User: A phenylalanine on a helix stands out at this site on the target, a protein kinase domain-containing protein from Rhizopogon. The binder is a nanobody, numbered sequentially rather than by an antibody scheme.

Target: MILEFTTPSYLTTSIRGNIRWAAPELFEVPEDDDENEAAPLLSIECDIYSFGSITLQVLTCKVPYYNVKKDHVVLEQVIRGKKPEPPKELQIALVHWEFIERCWLSRSHRPTVGEVVVFVAREL

Starting binder: QLQLVESGGGLVQAGGSMRLSCAASGSISGSNMGWHRQAPGKQRELVAAIARGVAMSDDSVKGRFTISRDNTKNTVYLQMNSLKVEDTAVYYCARIGGVPDPRDYWGQGTQVTVSS

Predicted starting complex, target first:
Amino acid sequence: MILEFTTPSYLTTSIRGNIRWAAPELFEVPEDDDENEAAPLLSIECDIYSFGSITLQVLTCKVPYYNVKKDHVVLEQVIRGKKPEPPKELQIALVHWEFIERCWLSRSHRPTVGEVVVFVAREL
Amino acid sequence: QLQLVESGGGLVQAGGSMRLSCAASGSISGSNMGWHRQAPGKQRELVAAIARGVAMSDDSVKGRFTISRDNTKNTVYLQMNSLKVEDTAVYYCARIGGVPDPRDYWGQGTQVTVSS
Repeated sequence: MILEFTTPSYLTTSIRGNIRWAAPELFEVPEDDDENEAAPLLSIECDIYSFGSITLQVLTCKVPYYNVKKDHVVLEQVIRGKKPEPPKELQIALVHWEFIERCWLSRSHRPTVGEVVVFVAREL
Repeated sequence: QLQLVESGGGLVQAGGSMRLSCAASGSISGSNMGWHRQAPGKQRELVAAIARGVAMSDDSVKGRFTISRDNTKNTVYLQMNSLKVEDTAVYYCARIGGVPDPRDYWGQGTQVTVSS
């Protein structure tokens, strides 16, 4: 009973519909995990990761992992740390691609919210 | 070294049900686990995966197969309902590698045979 109420069903539903944009750490249990670990997983860093994937989608008009049709295969790739790829025929400006890749770095190395705001103001 | 042992396979009539079990030698809490299958002459394919907060399965088994786990028993399950002859395969339990540990761990497999 307690585990059911402490596992956020809204997180489960949100991830199920949005796995293509989800940070891989949402599917990991940290070494020091406890009962309320799900709440820390909805962190600013997860949103920055998703911003990178949304930016790729906007620039290419294709969903992340567009080359992978089956969602459970996408889940496996996200778990393995594989990042979305742009279409080979499409050229993305280096400044945009470099920022997208920064959004996909490990949690502590992702851009800050302030850096995202500057990027949007200057580049998009 | 994580070891995985599958059980529960065998012969079953089409339309029947079967539950596969995968016993792990250590904790699978927080591990990303999957069931794969390999039919004769086919490539091994991911059938279902379970991660934190989500479980997904291939469209070909959607609504019929359910992956679950019991962390207190260090066991992953594949509940297979409405079995079809084309579900005949060797089923493998796996720990899906990721960050920080990219290694996969595989069981030896269990045969599932669906007769008409």

What are the comparisons based on?

Model: Every verdict on binding comes from assessing a predicted complex, so structures and outcomes alike are computed, not measured. Each trial edits the running best binder and is compared with it.

User: Tag G53A+G98A as better, worse or a tie.

Model: Worse, by prediction. Binder G53 in CDR2 makes a backbone hydrogen bond to target T12, while binder G98 in CDR3 grazes target I79 and R80. The variant cannot be placed reliably, and neither added methyl can be singled out.

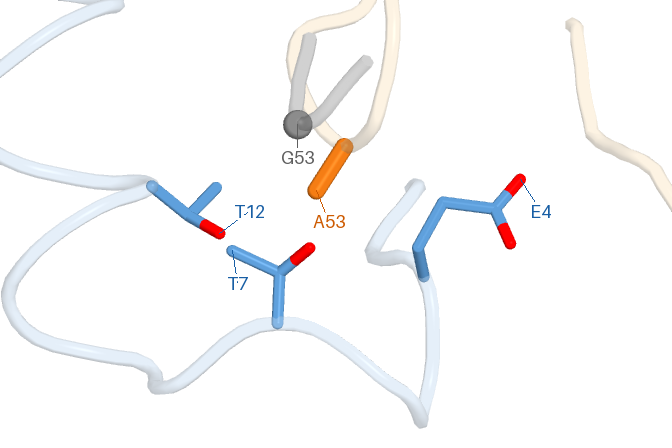
G53A near target E4, T7 and T12, with the old residue gray, the new one orange and target residues blue. In every panel, a dashed line is a polar contact in that particular model; only those that persist from model to model count as bonds in the text.

User: Is G98T+D104E harmful or helpful?

Model: Helpful, the prediction says, and it becomes the running best. Binder T98 rests against target I79, which glycine only skims. Binder E104, also in CDR3, keeps the salt bridge to target R80 and adds packing against it. Both supply extra carbon surface, so either could explain the gain.

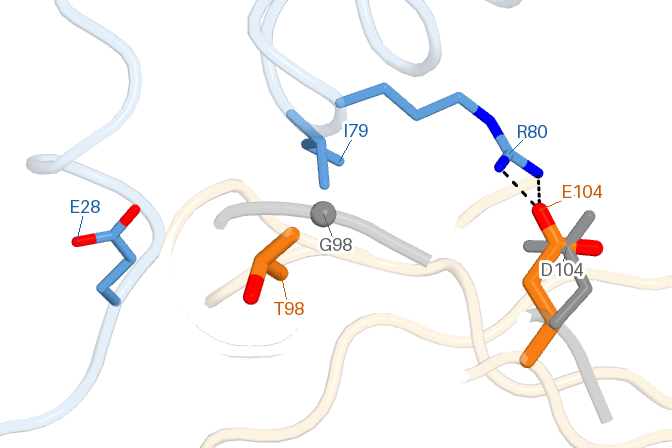
G98T+D104E with target E28, I79 and R80.

User: Characterise the effect of I96G+P100R on binding.

Model: Unfavourable: predicted binding suffers greatly. In CDR3, binder I96 lies against target E76, I79 and R80, and binder P100 against target E28. Glycine removes a hydrophobic side chain, while arginine replaces a rigid ring with a flexible, charged chain. No dependable complex emerges, and this trial alone cannot divide the blame.

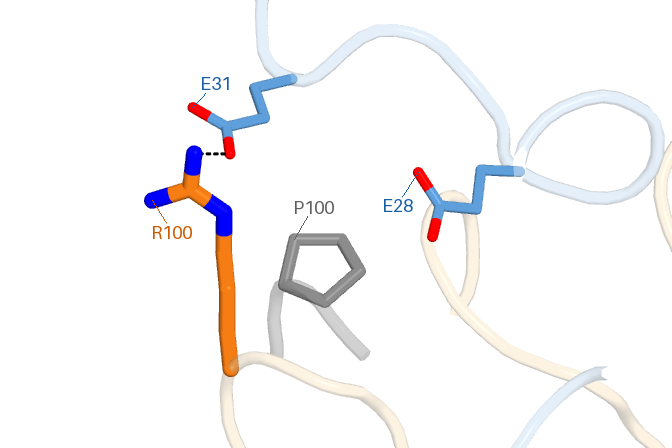
P100R with target E28 and E31.

User: Is D58H+E104Y neutral as far as binding goes?

Model: No, it is predicted to be very detrimental. Binder D58 in CDR2 forms a salt bridge with target K70, as binder E104 does with target R80. Removing both negative charges plausibly explains why the variant finds no convincing fit.

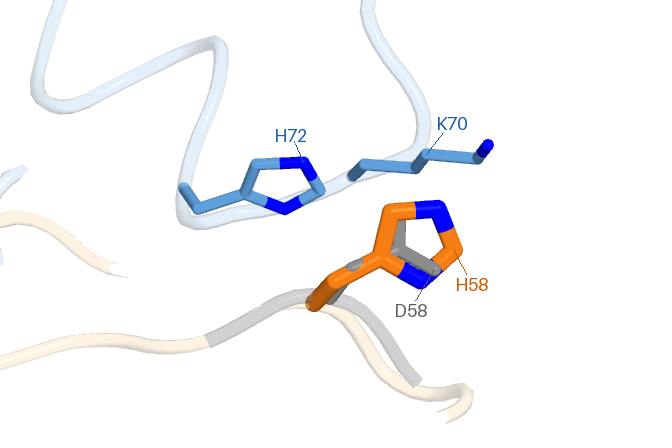
D58H with target K70 and H72.

User: Briefly, what is the expected effect of N32F?

Model: It is expected to diminish binding. Binder N32 in CDR1 hydrogen-bonds to the backbone of target F27 and touches target I79. Phenylalanine reaches target L75, E76 and I79 but cannot make that bond, and nearby CDR2 contacts shift. The broader packing apparently fails to compensate.

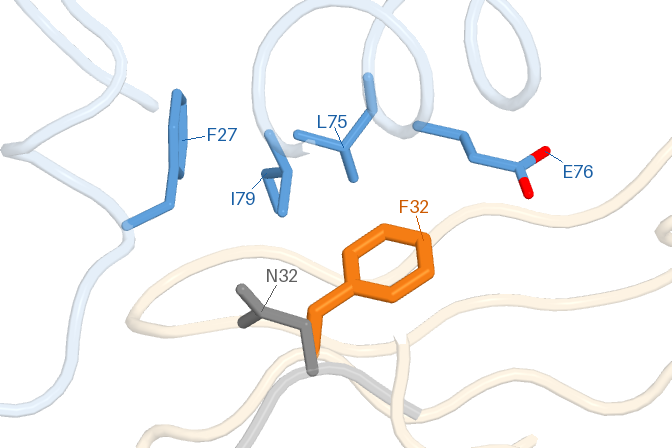
N32F with target F27, L75, E76 and I79.

User: Better, worse or a tie for S57T+E104D?

Model: Worse, as modelled. Binder position 57 in CDR2 only brushes target H72 with either side chain. At binder position 104, aspartate loses glutamate's salt bridge and packing with target R80. Shorter reach is a plausible cause, though the edits are not separated and aspartate does make that bridge in the starting design.

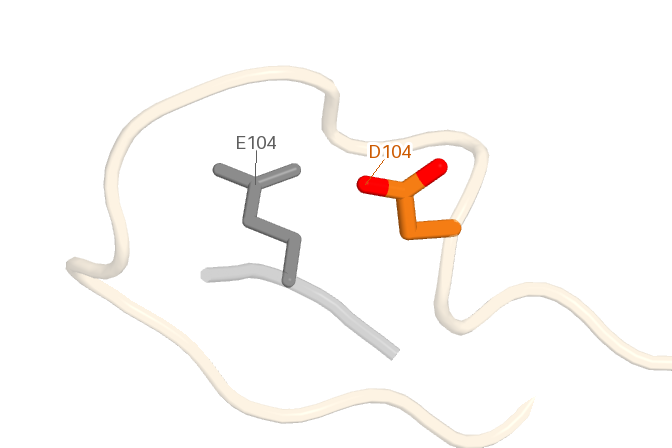
E104D, with the old binder laid onto the new pose and no target residue close enough to draw.

User: Does T98I harm or help?

Model: It harms predicted binding badly. Binder T98 sits against target I79, so a hydrophobic replacement looks reasonable, yet the variant has no reliable placement. Isoleucine may be too large, or threonine's hydroxyl may matter.

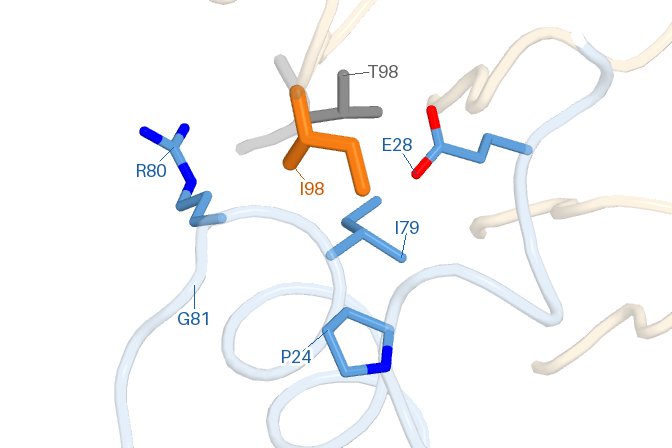
T98I with target P24, E28, I79 and R80.

User: How would you characterise V54Y?

Model: Strongly unfavourable for computed binding. Binder V54 in CDR2 nestles against target T12 and I15. The tyrosine variant's contacts are uncertain, but a large ring may not fit where compact valine meets these helical residues.

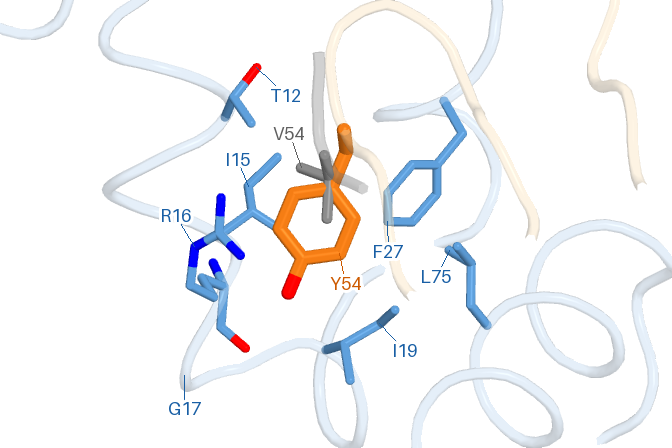
V54Y with target T12, I15, R16, I19, F27 and L75.

User: Is G30R+A51H a neutral change?

Model: No, it is highly detrimental in the prediction. Binder G30 in CDR1 skims target F27 and V29, while binder A51 in CDR2 tucks against target F27, L75 and I79. Histidine could crowd that hydrophobic patch, but no trustworthy structure shows this, and the arginine may contribute.

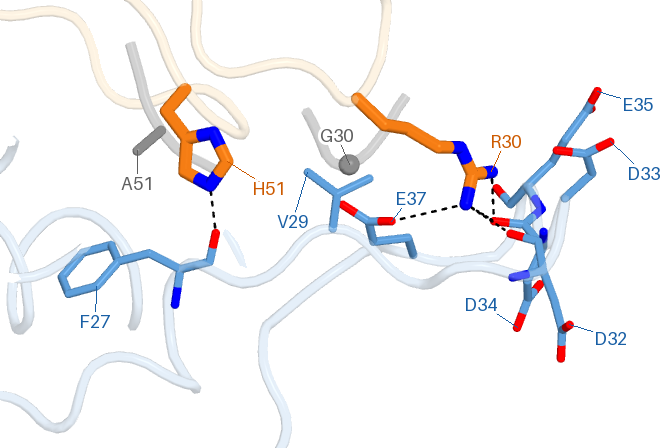
G30R+A51H with target F27, V29, D32 and E37.

User: What is the expected effect of D58Q+G97Y?

Model: It is expected to diminish binding sharply. Glutamine removes the charge that binder D58 offers target K70. Tyrosine adds a ring where binder G97 in CDR3 passes close to target I79 and R80. Either could account for the loss of a well-defined complex.

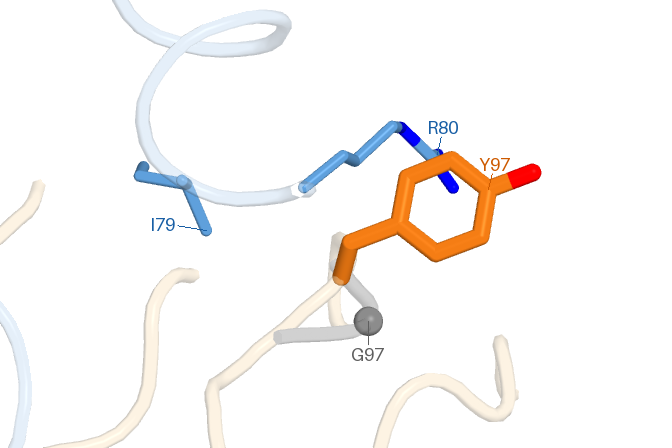
G97Y with target I79 and R80, the variant laid onto the earlier design's pose.

User: Tag M56S: better, worse or tie?

Model: Far worse, by prediction. Binder M56 in CDR2 reaches among target R16, I19, D71, H72 and L75. Small, polar serine probably leaves that space unfilled, and the binder no longer settles into a clear position.

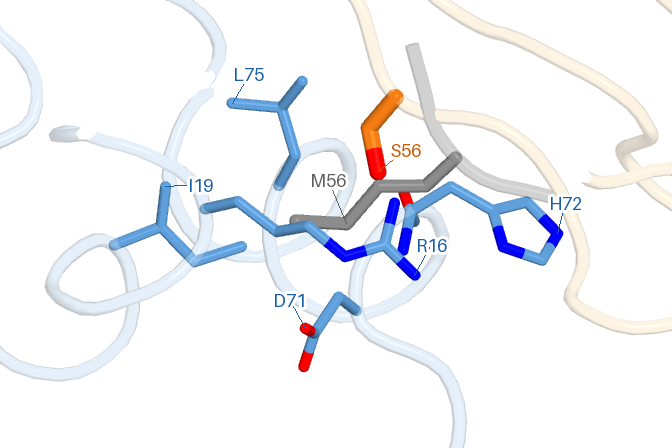
M56S with target R16, I19, D71, H72 and L75.

User: Is M56V+D58T harmful or helpful?

Model: Very harmful, apparently, with no credible predicted complex. Valine keeps binder position 56 hydrophobic but lacks methionine's reach. Threonine at binder position 58 cannot form the salt bridge to target K70. Their separate costs are unknown.

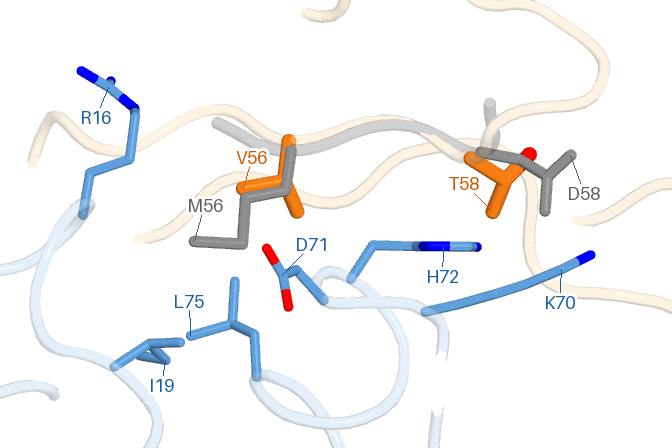
M56V+D58T with target I19, K70, H72 and L75, the variant laid onto the earlier design's pose.

User: Characterise the effect of T98L.

Model: Unfavourable: modelled binding suffers heavily. Binder T98 meets target I79, whereas leucine yields no dependable arrangement. Leucine branches farther from the backbone than isoleucine and also fares poorly, suggesting that their shared bulk or missing hydroxyl is the problem.

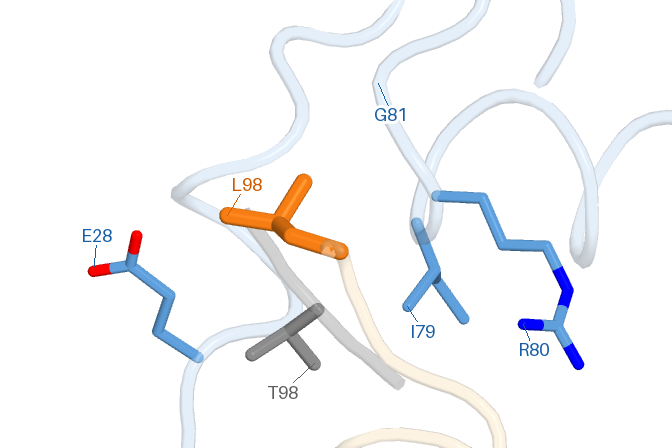
T98L with target E28, I79, R80 and G81.

User: Is T98R neutral?

Model: No, it is predicted to be severely detrimental, and its contacts are unresolved. Arginine offers hydrogen-bonding groups, but it is charged and much longer than the threonine beside target I79. Size is a plausible common thread with isoleucine and leucine.

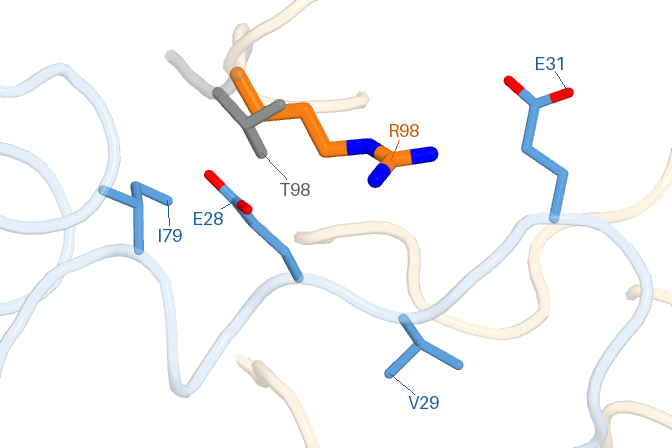
T98R with target E28, V29, E31 and I79.

User: In short, what should G97I do to binding?

Model: It is expected to diminish it greatly. Binder G97 makes only glancing contact with target I79 and R80, so lost contacts do not explain why the variant cannot be placed. The loop may need glycine's small size or backbone freedom.

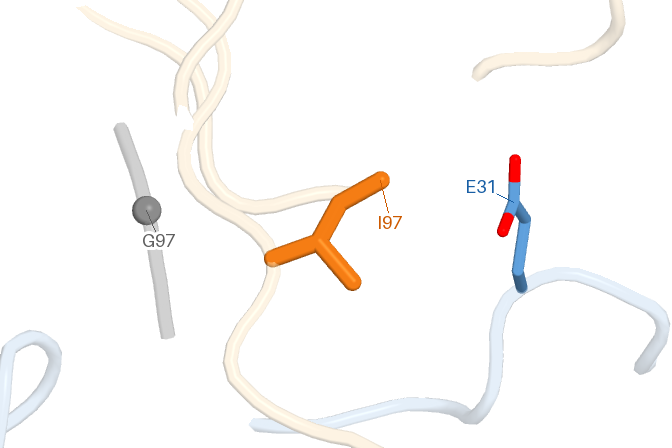
G97I with target E31.

User: Better, worse or a tie for P100R alone?

Model: Far better, by prediction, and it becomes the running best. Binder P100 simply rests against target E28. Binder R100 keeps that contact, adds a backbone hydrogen bond to it and forms a salt bridge with target E31. Binder T98 and the backbone of binder V99 also gain hydrogen bonds to target E28. Replacing proline frees a backbone NH and may let CDR3 align with this acidic loop. The result also points to I96G as the damaging part of I96G+P100R.

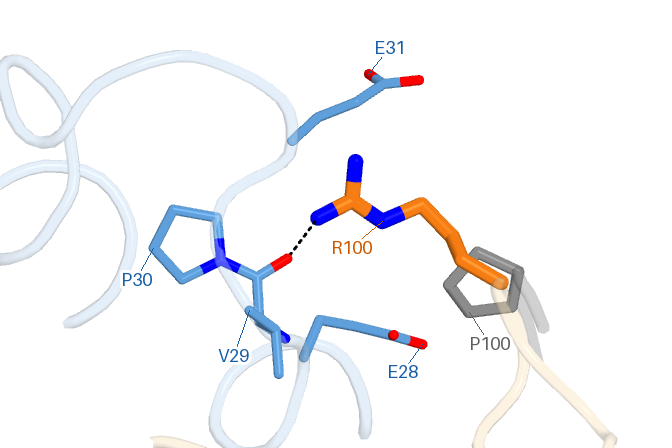
P100R with target E28, V29, P30 and E31.

User: Is I96Y harmful or helpful?

Model: Very harmful, according to the prediction. Binder I96 fits against target E76, I79 and R80, while tyrosine leaves the binding geometry uncertain. Since glycine also appears costly, this helical surface seems to suit a medium-sized aliphatic side chain.

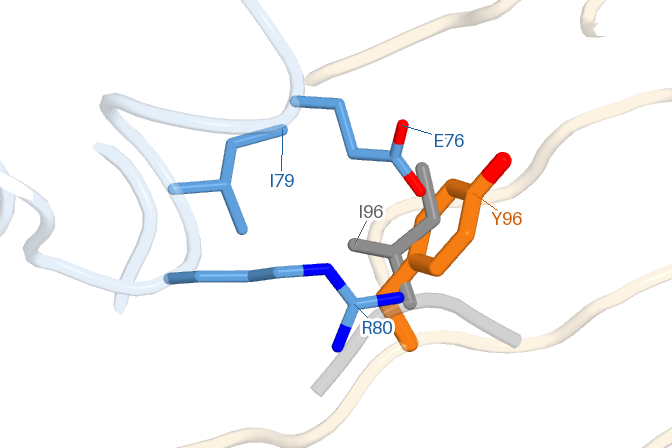
I96Y with target E76, I79 and R80, the variant laid onto the earlier design's pose.

User: Characterise the effect of A51S+R100N.

Model: Neutral: predicted binding is about the same, and the running best stays. Binder S51 keeps alanine's contact with target F27 but loses target L75. Binder N100 gives up the salt bridge to target E31 while retaining the packing and backbone hydrogen bond with target E28. That suggests the backbone interaction matters more than the charge, although A51S could mask a cost.

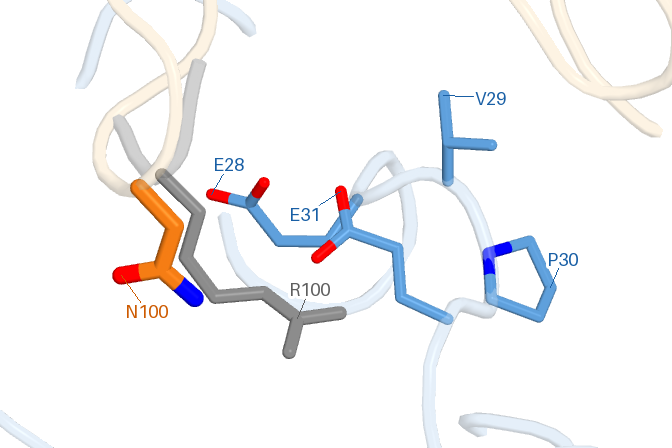
R100N with target E28, V29, P30 and E31.

User: Is G97A neutral for binding?

Model: No, it is computed to be detrimental. Binder A97 grazes target I79 and R80 just as glycine does, but binder T98 and V99 lose their hydrogen bonds to target E28. Even a methyl group seems enough to disturb the neighbouring stretch of CDR3.

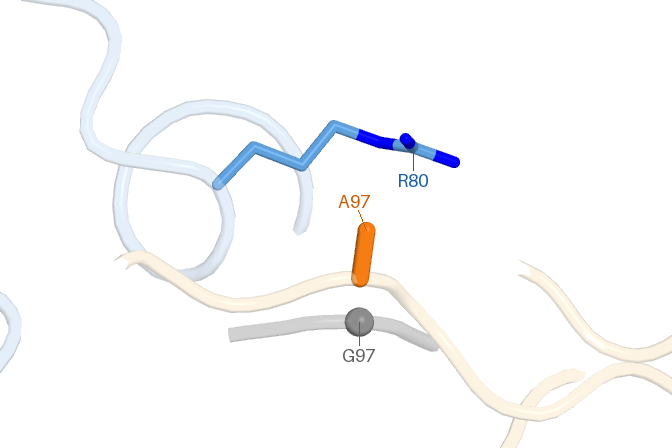
G97A with target R80.

User: Which design ranks best overall?

Model: The one carrying G98T+P100R+D104E. Its predicted binding is far better than the start's, with moderate confidence in the modelled interface.

Final binder: QLQLVESGGGLVQAGGSMRLSCAASGSISGSNMGWHRQAPGKQRELVAAIARGVAMSDDSVKGRFTISRDNTKNTVYLQMNSLKVEDTAVYYCARIGTVRDPREYWGQGTQVTVSS

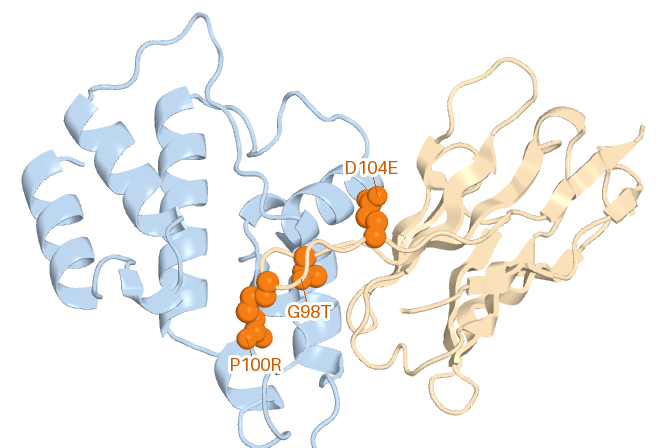
The final complex, with the target pale blue, the binder pale orange and the side chains that differ from the start as orange spheres.

User: What does this target want from a binder?

Model: The predictions favour hydrophobic side chains sized to fit the target's helices: long M56 on the binder reaching target I19 and L75, aliphatic binder I96 against target I79, and compact binder V54 beside target T12 and I15. A small residue appears to suit binder position 51, next to target F27.

Around that core, they favour polar partners: binder N32 for the backbone of target F27, binder E104 for target R80, and binder D58 for target K70, though both acids are edited only in pairs. Binder framework residue L46 also meets target H72 and E76, but is never varied.

Along the target's acidic loop, they favour a CDR3 that can hydrogen-bond to target E28, with glycine at binder position 97, threonine at 98, and arginine or perhaps asparagine in place of proline at 100. They argue against any side chain at binder position 97, extra bulk at 54 or 98, aromatic rings at 32 or 96, cutting back 56 or 96, and removing both acids that face target K70 and R80.